Mutating a minibinder against a DUF985 domain-containing protein

The target is a DUF985 domain-containing protein from the PVC group.

Target sequence: MKTAKEWIGELGLAPHPEGGWYRRVYESELRLEGDCPAMTSIHYLLEGDDFSALHRLKSDEQWNFYAGDPITIHEIDPDGEYCSTVLGNGQFQHVVAAGHWFGATVEGDYALVGCTVVPGFDFTEFEMPSRDVLLAKFPNQHELIVRLSR

Starting binder sequence: SNMTPEEKRAKGRQLAGQLINVLAFAKKGGLSMEDMRAHLEHEYPTFARKYPEDFAEVMAVAKALQ

All structures here are models, and the binding effects are predicted from them rather than measured.

1. Problem: What does H39F, in the binder's second helix, do to binding? Solution: Computed binding goes down sharply. H39 rests against target A14 and Y22 and hydrogen-bonds to Y22. Phenylalanine cannot make that bond, and it meets target H16, P17 and Y22 with the binder docked differently.

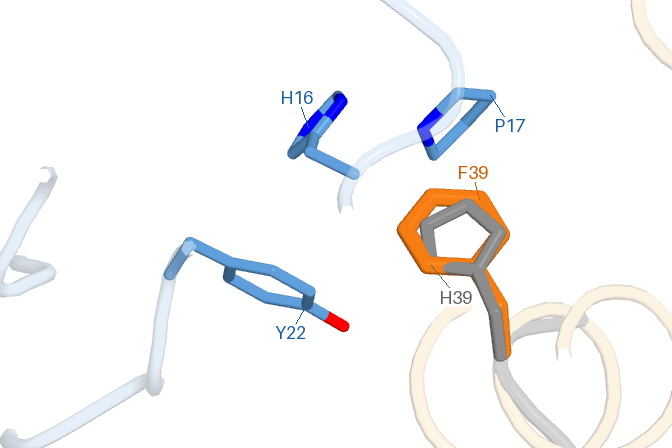
H39F beside target H16, P17 and Y22, with the old side chain gray, the new one orange and the target's residues blue. Here and below, any dashes link polar atoms that lie close in one sampled model; the text goes by what most predictions agree on, which may be fewer bonds.

2. Problem: How does V22Y, in the binder's first helix, fare? Solution: The mutant is expected to be a much weaker binder. Valine fits against target P15 and P17. Tyrosine adds contact with H16 and a hydrogen bond to the P15 backbone, but binder K11, F25 and M36 lose contacts, suggesting that the ring is too bulky.

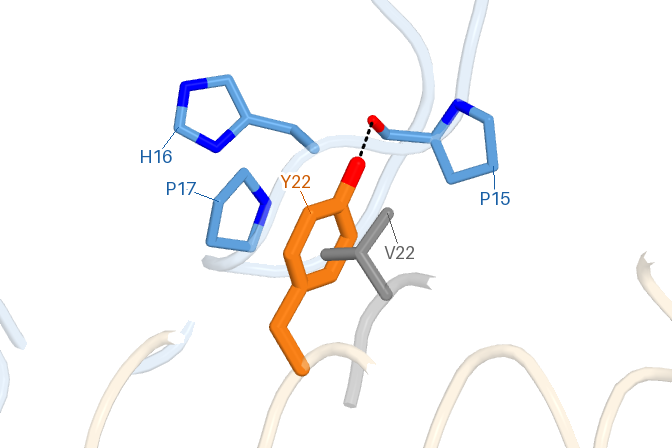
V22Y with target P15, H16 and P17.

3. Problem: What follows from D35A, in the binder's second helix? Solution: Computed binding goes up. Neither side chain touches the target steadily, and binder E43 and T46 actually lose contacts, so the interface does not explain the gain. Alanine may simply suit the helix better. This mutant becomes the parent sequence.

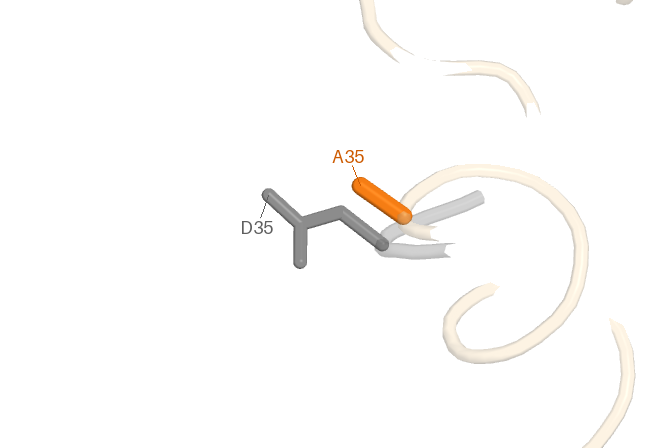
D35A, with no target residue near enough to draw.

4. Problem: With D35A in place, what does H39F do? Solution: The mutation is again predicted to be very harmful. Phenylalanine touches target P17 and Y22 without histidine's hydrogen bond. Binder E43 gains contact with target R24, but F25 and L31 leave target W21, and Q18 loses its bond to the target M128 backbone.

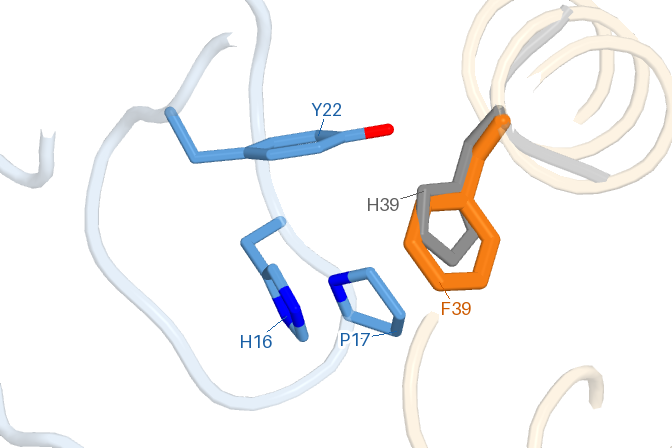
H39F with target H16, P17 and Y22.

5. Problem: What is the effect of F25R, in the binder's first helix? Solution: It is predicted to be harmless, though no improvement. Phenylalanine covers target P15 and W21, whereas arginine hydrogen-bonds to the H16 backbone. That bond, with new contacts from binder A26 and E43, may offset the lost packing. The parent sequence keeps F25.

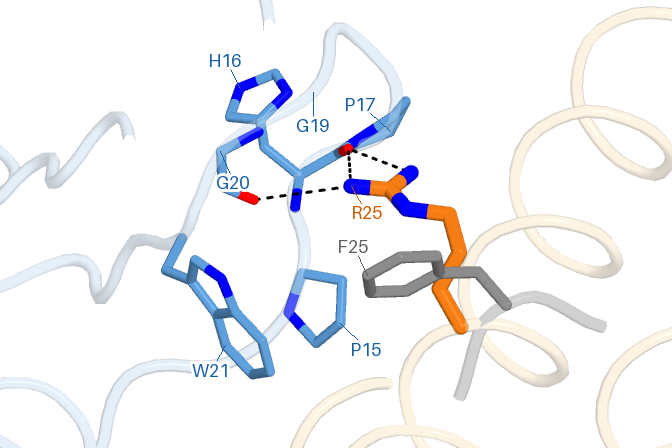
F25R with target P15, H16, P17, G19, G20 and W21.

6. Problem: How does Y51T, in a binder loop, affect binding? Solution: Computed binding falls steeply. Tyrosine lies against target T124, and with threonine the binder has no reliable placement. The shorter side chain probably cannot supply the same packing.

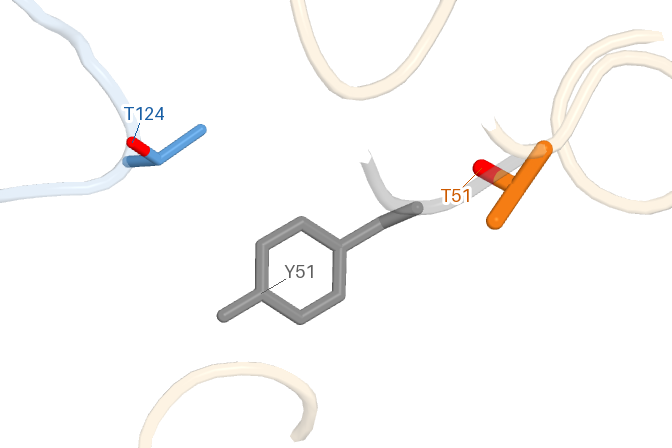
Y51T with target T124.

7. Problem: What happens with H39Y in the binder? Solution: A much weaker binder is expected. Tyrosine touches target H16, P17 and Y22 in a different docking arrangement, and its hydroxyl does not replace histidine's bond to Y22. Both larger rings seem to miss the size and bonding geometry that histidine provides.

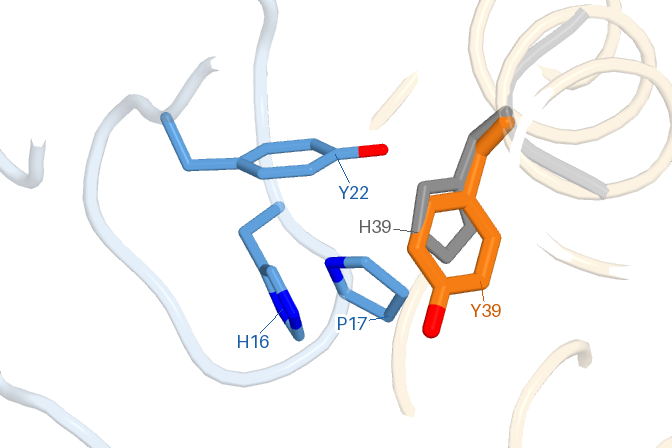
H39Y with target H16, P17 and Y22.

8. Problem: What does E43K, in the binder's second helix, do? Solution: It is predicted to be highly harmful. Glutamate forms a salt bridge with target R24, while the lysine mutant has no dependable docked structure. Swapping attraction for a like charge is a likely contributor.

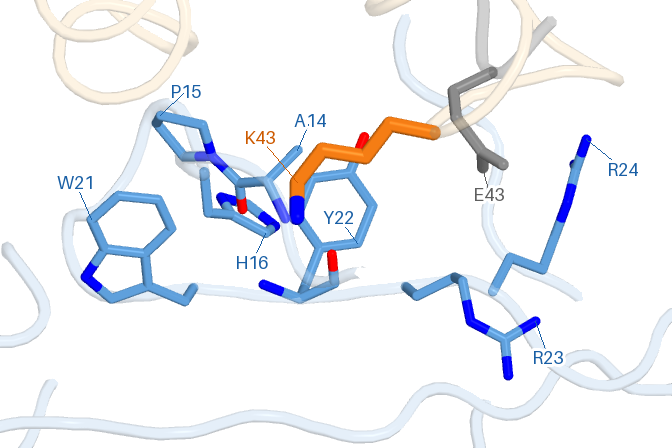
E43K with target A14, P15, H16, W21, Y22, R23 and R24.

9. Problem: How does the binder respond to K11F, in its first helix? Solution: Computed binding goes far down. Lysine hydrogen-bonds to the backbone of target F126, and the mutant cannot be placed with confidence. Phenylalanine has no donor in its side chain, which may explain the loss.

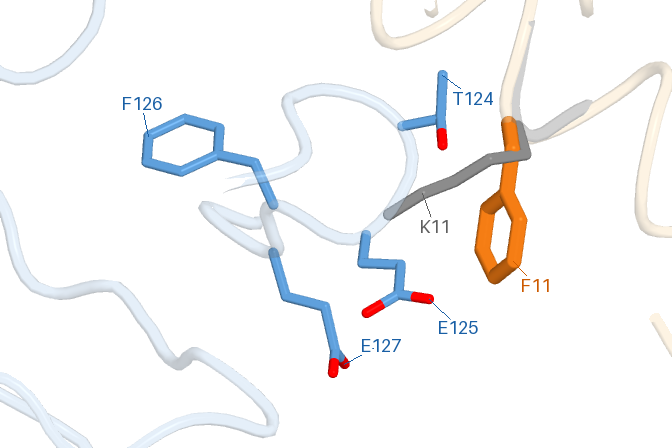
K11F with target T124, E125, F126 and E127.

10. Problem: What comes of Y44L, in the loop after the binder's second helix? Solution: The mutant is expected to be a weaker binder. Leucine preserves tyrosine's contact with target F123 but gives up its hydrogen bond to target Y22, so greasy contact alone appears insufficient.

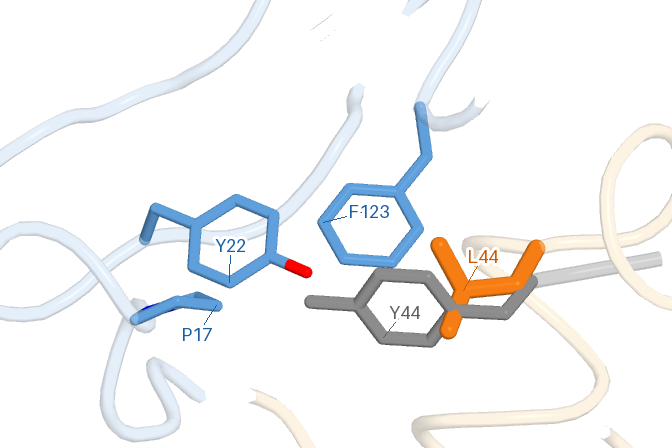
Y44L with target P17, Y22 and F123.

11. Problem: What does V22F do in the binder? Solution: Computed binding drops heavily. Phenylalanine adds target H16 to valine's P15 and P17 contacts, but binder K11 and Q18 lose their contacts with target F126, and F25 leaves P15. As with tyrosine, the ring probably pushes the helix out of position.

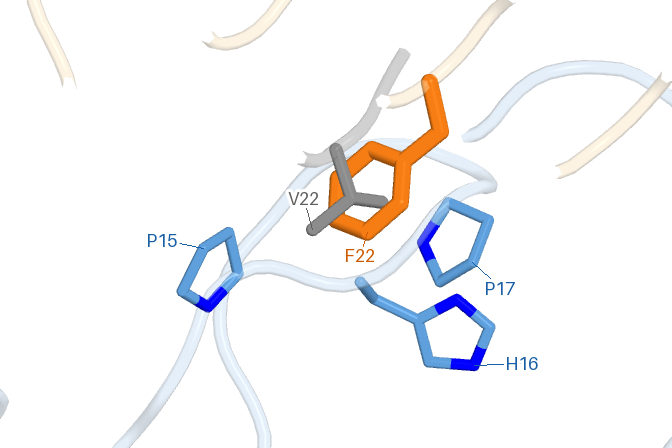
V22F with target P15, H16 and P17.

12. Problem: How does M36L, in the binder's second helix, turn out? Solution: The mutation is predicted to be very harmful. Methionine leans on target P15, and leucine leaves the docking uncertain. Both are hydrophobic, so the flexible, unbranched shape of methionine may be what matters.

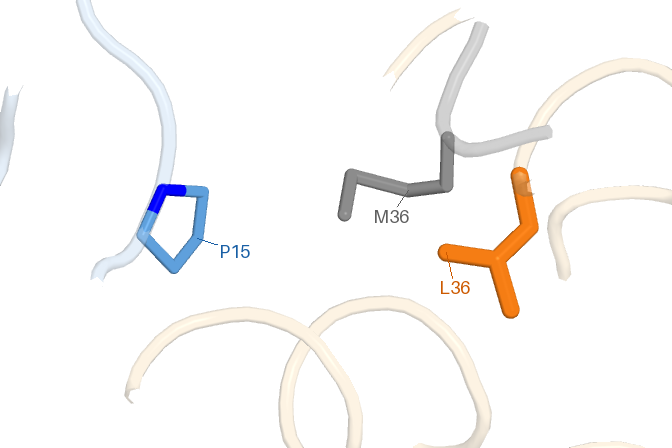
M36L with target P15.

13. Problem: What is the result of L19D, in the binder's first helix? Solution: The mutant is expected to bind far more weakly. Leucine sits against target F123, whereas aspartate yields no trustworthy complex. Burying a charge beside an aromatic ring is probably costly.

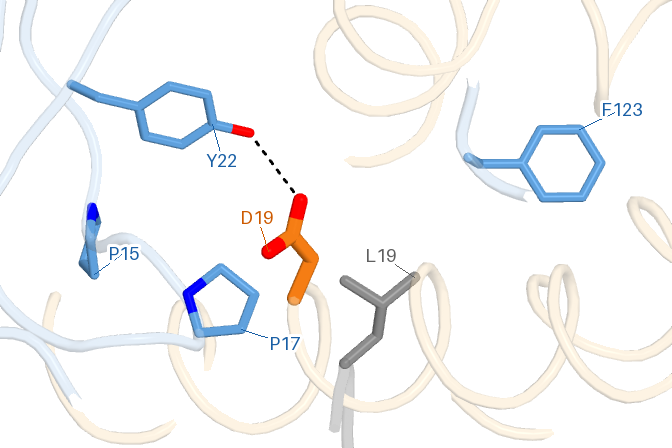
L19D with target P15, P17, Y22 and F123.

14. Problem: How does E43Q in the binder compare with the parent sequence? Solution: Computed binding goes down. Glutamine touches target R24 and hydrogen-bonds to its backbone, but cannot form glutamate's salt bridge. The negative charge itself seems to count.

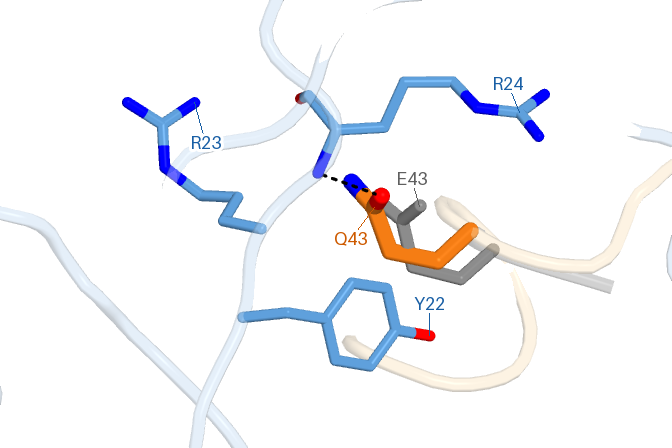
E43Q with target Y22, R23 and R24.

15. Problem: What does V22L change for the binder? Solution: Computed binding stays about level. Leucine keeps valine's contacts with target P15 and P17 and adds H16, while binder M36 leaves P15 and Y44 loses its bond to target Y22. A modestly larger aliphatic group appears to fit, but the parent sequence keeps valine.

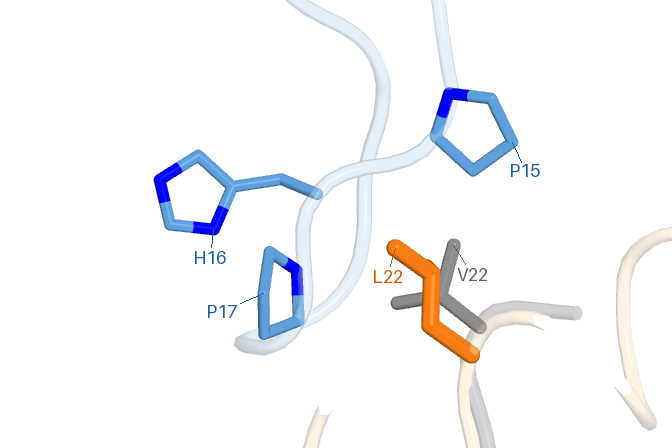
V22L with target P15, H16 and P17.

16. Problem: And what about V22T in the binder? Solution: It is predicted to be strongly harmful. Threonine does not hold valine's contacts with target P15 and P17. The binder shifts, L31 leaves target P15 and W21, and E43 loses its salt bridge. Since threonine is about valine's size, its polarity is the likely cause.

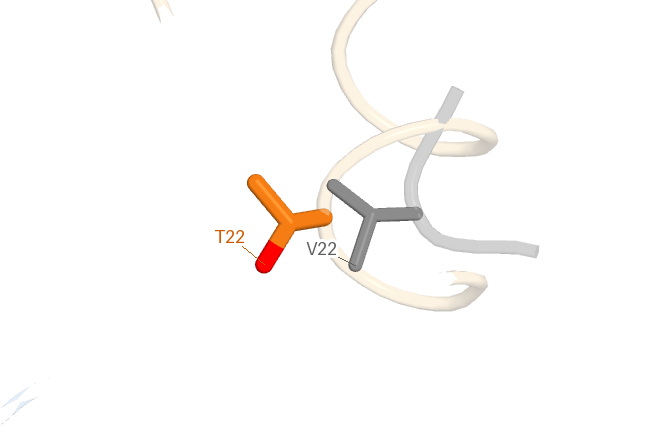
V22T, with no target residue near enough to draw.

17. Problem: What effect has T46S, in the binder's third helix? Solution: The mutation is predicted to be helpful. Threonine only grazes target D122 and T124, while serine hydrogen-bonds to D122. Dropping the methyl group may free the hydroxyl to face the carboxylate. T46S joins D35A in the parent sequence.

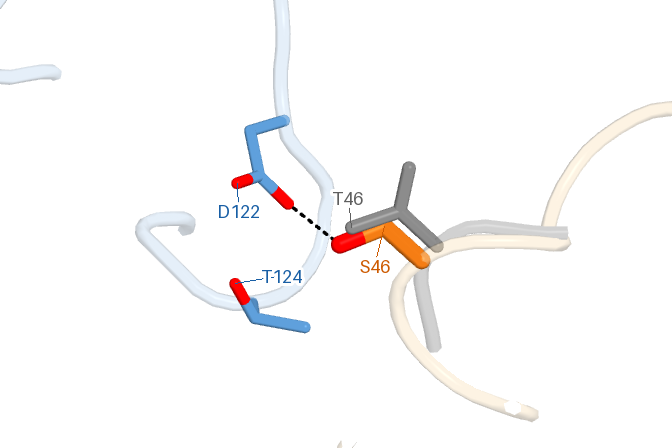
T46S with target D122 and T124.

18. Problem: How does the binder fare with E43R? Solution: It is expected to be a weaker binder. Glutamate's salt bridge gives way to a positive charge pressed against target R24. Arginine does reach target E27 for a new salt bridge, which may soften the penalty relative to lysine.

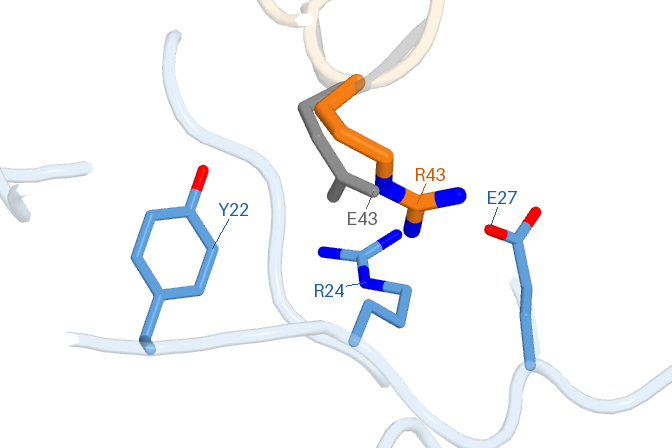
E43R with target Y22, R24 and E27.

19. Problem: What does Q18L, in the binder's first helix, do? Solution: Computed binding goes down. Glutamine lies against target F126 and M128 and hydrogen-bonds to the M128 backbone. Leucine makes no lasting contact and the binder docks differently, suggesting that the amide helps set its position.

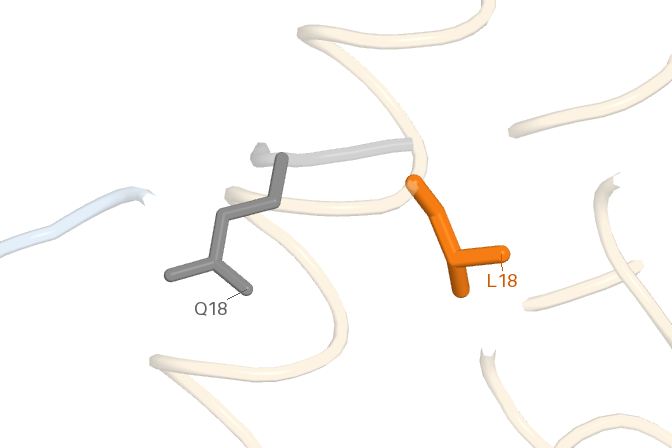
Q18L, with no target residue near enough to draw.

The best design carries D35A and T46S. It is expected to be a stronger binder than the starting sequence, and its interface is modelled with confidence.

Final binder sequence: SNMTPEEKRAKGRQLAGQLINVLAFAKKGGLSMEAMRAHLEHEYPSFARKYPEDFAEVMAVAKALQ

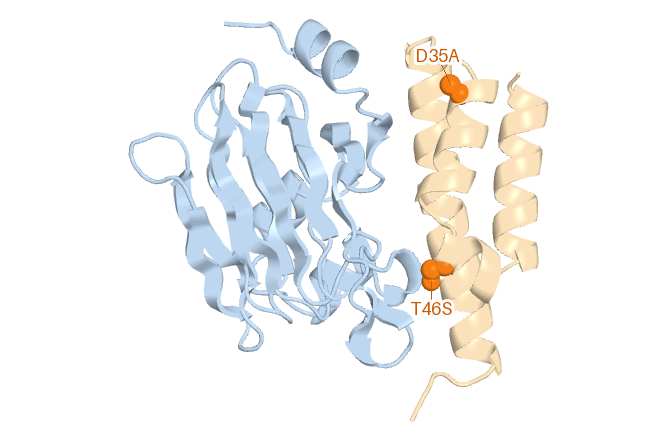
The whole final complex, with the target pale blue, the binder pale orange and the side chains of D35A and T46S as orange spheres.

What does this target want from a binder? Around target P15, P17 and W21, the predictions favor hydrophobic side chains of the right shape: valine or leucine at binder position 22 and methionine at 36. Binder F25 and L31 complete this patch, although position 25 also accepts arginine. At target F123 and T124, they favor keeping binder L19 and Y51, alongside L15 and F47, which are untested.

The predictions also favor specific polar partners. Binder H39 and Y44 hydrogen-bond to target Y22, binder K11 and Q18 reach the target backbone at F126 and M128, and binder E43 pairs with target R24. Target D122 takes a hydrogen bond from binder S46 and a salt bridge from the untested K50. Away from steady target contact, alanine is preferred to aspartate at binder position 35.

In the binder, the predictions argue against aromatic rings or threonine at 22, larger rings at 39, leucine at 36, aspartate at 19, threonine at 51, and a neutral or positive replacement for E43. They also disfavor trading the hydrogen bonds at 11, 18 and 44 for purely hydrophobic side chains.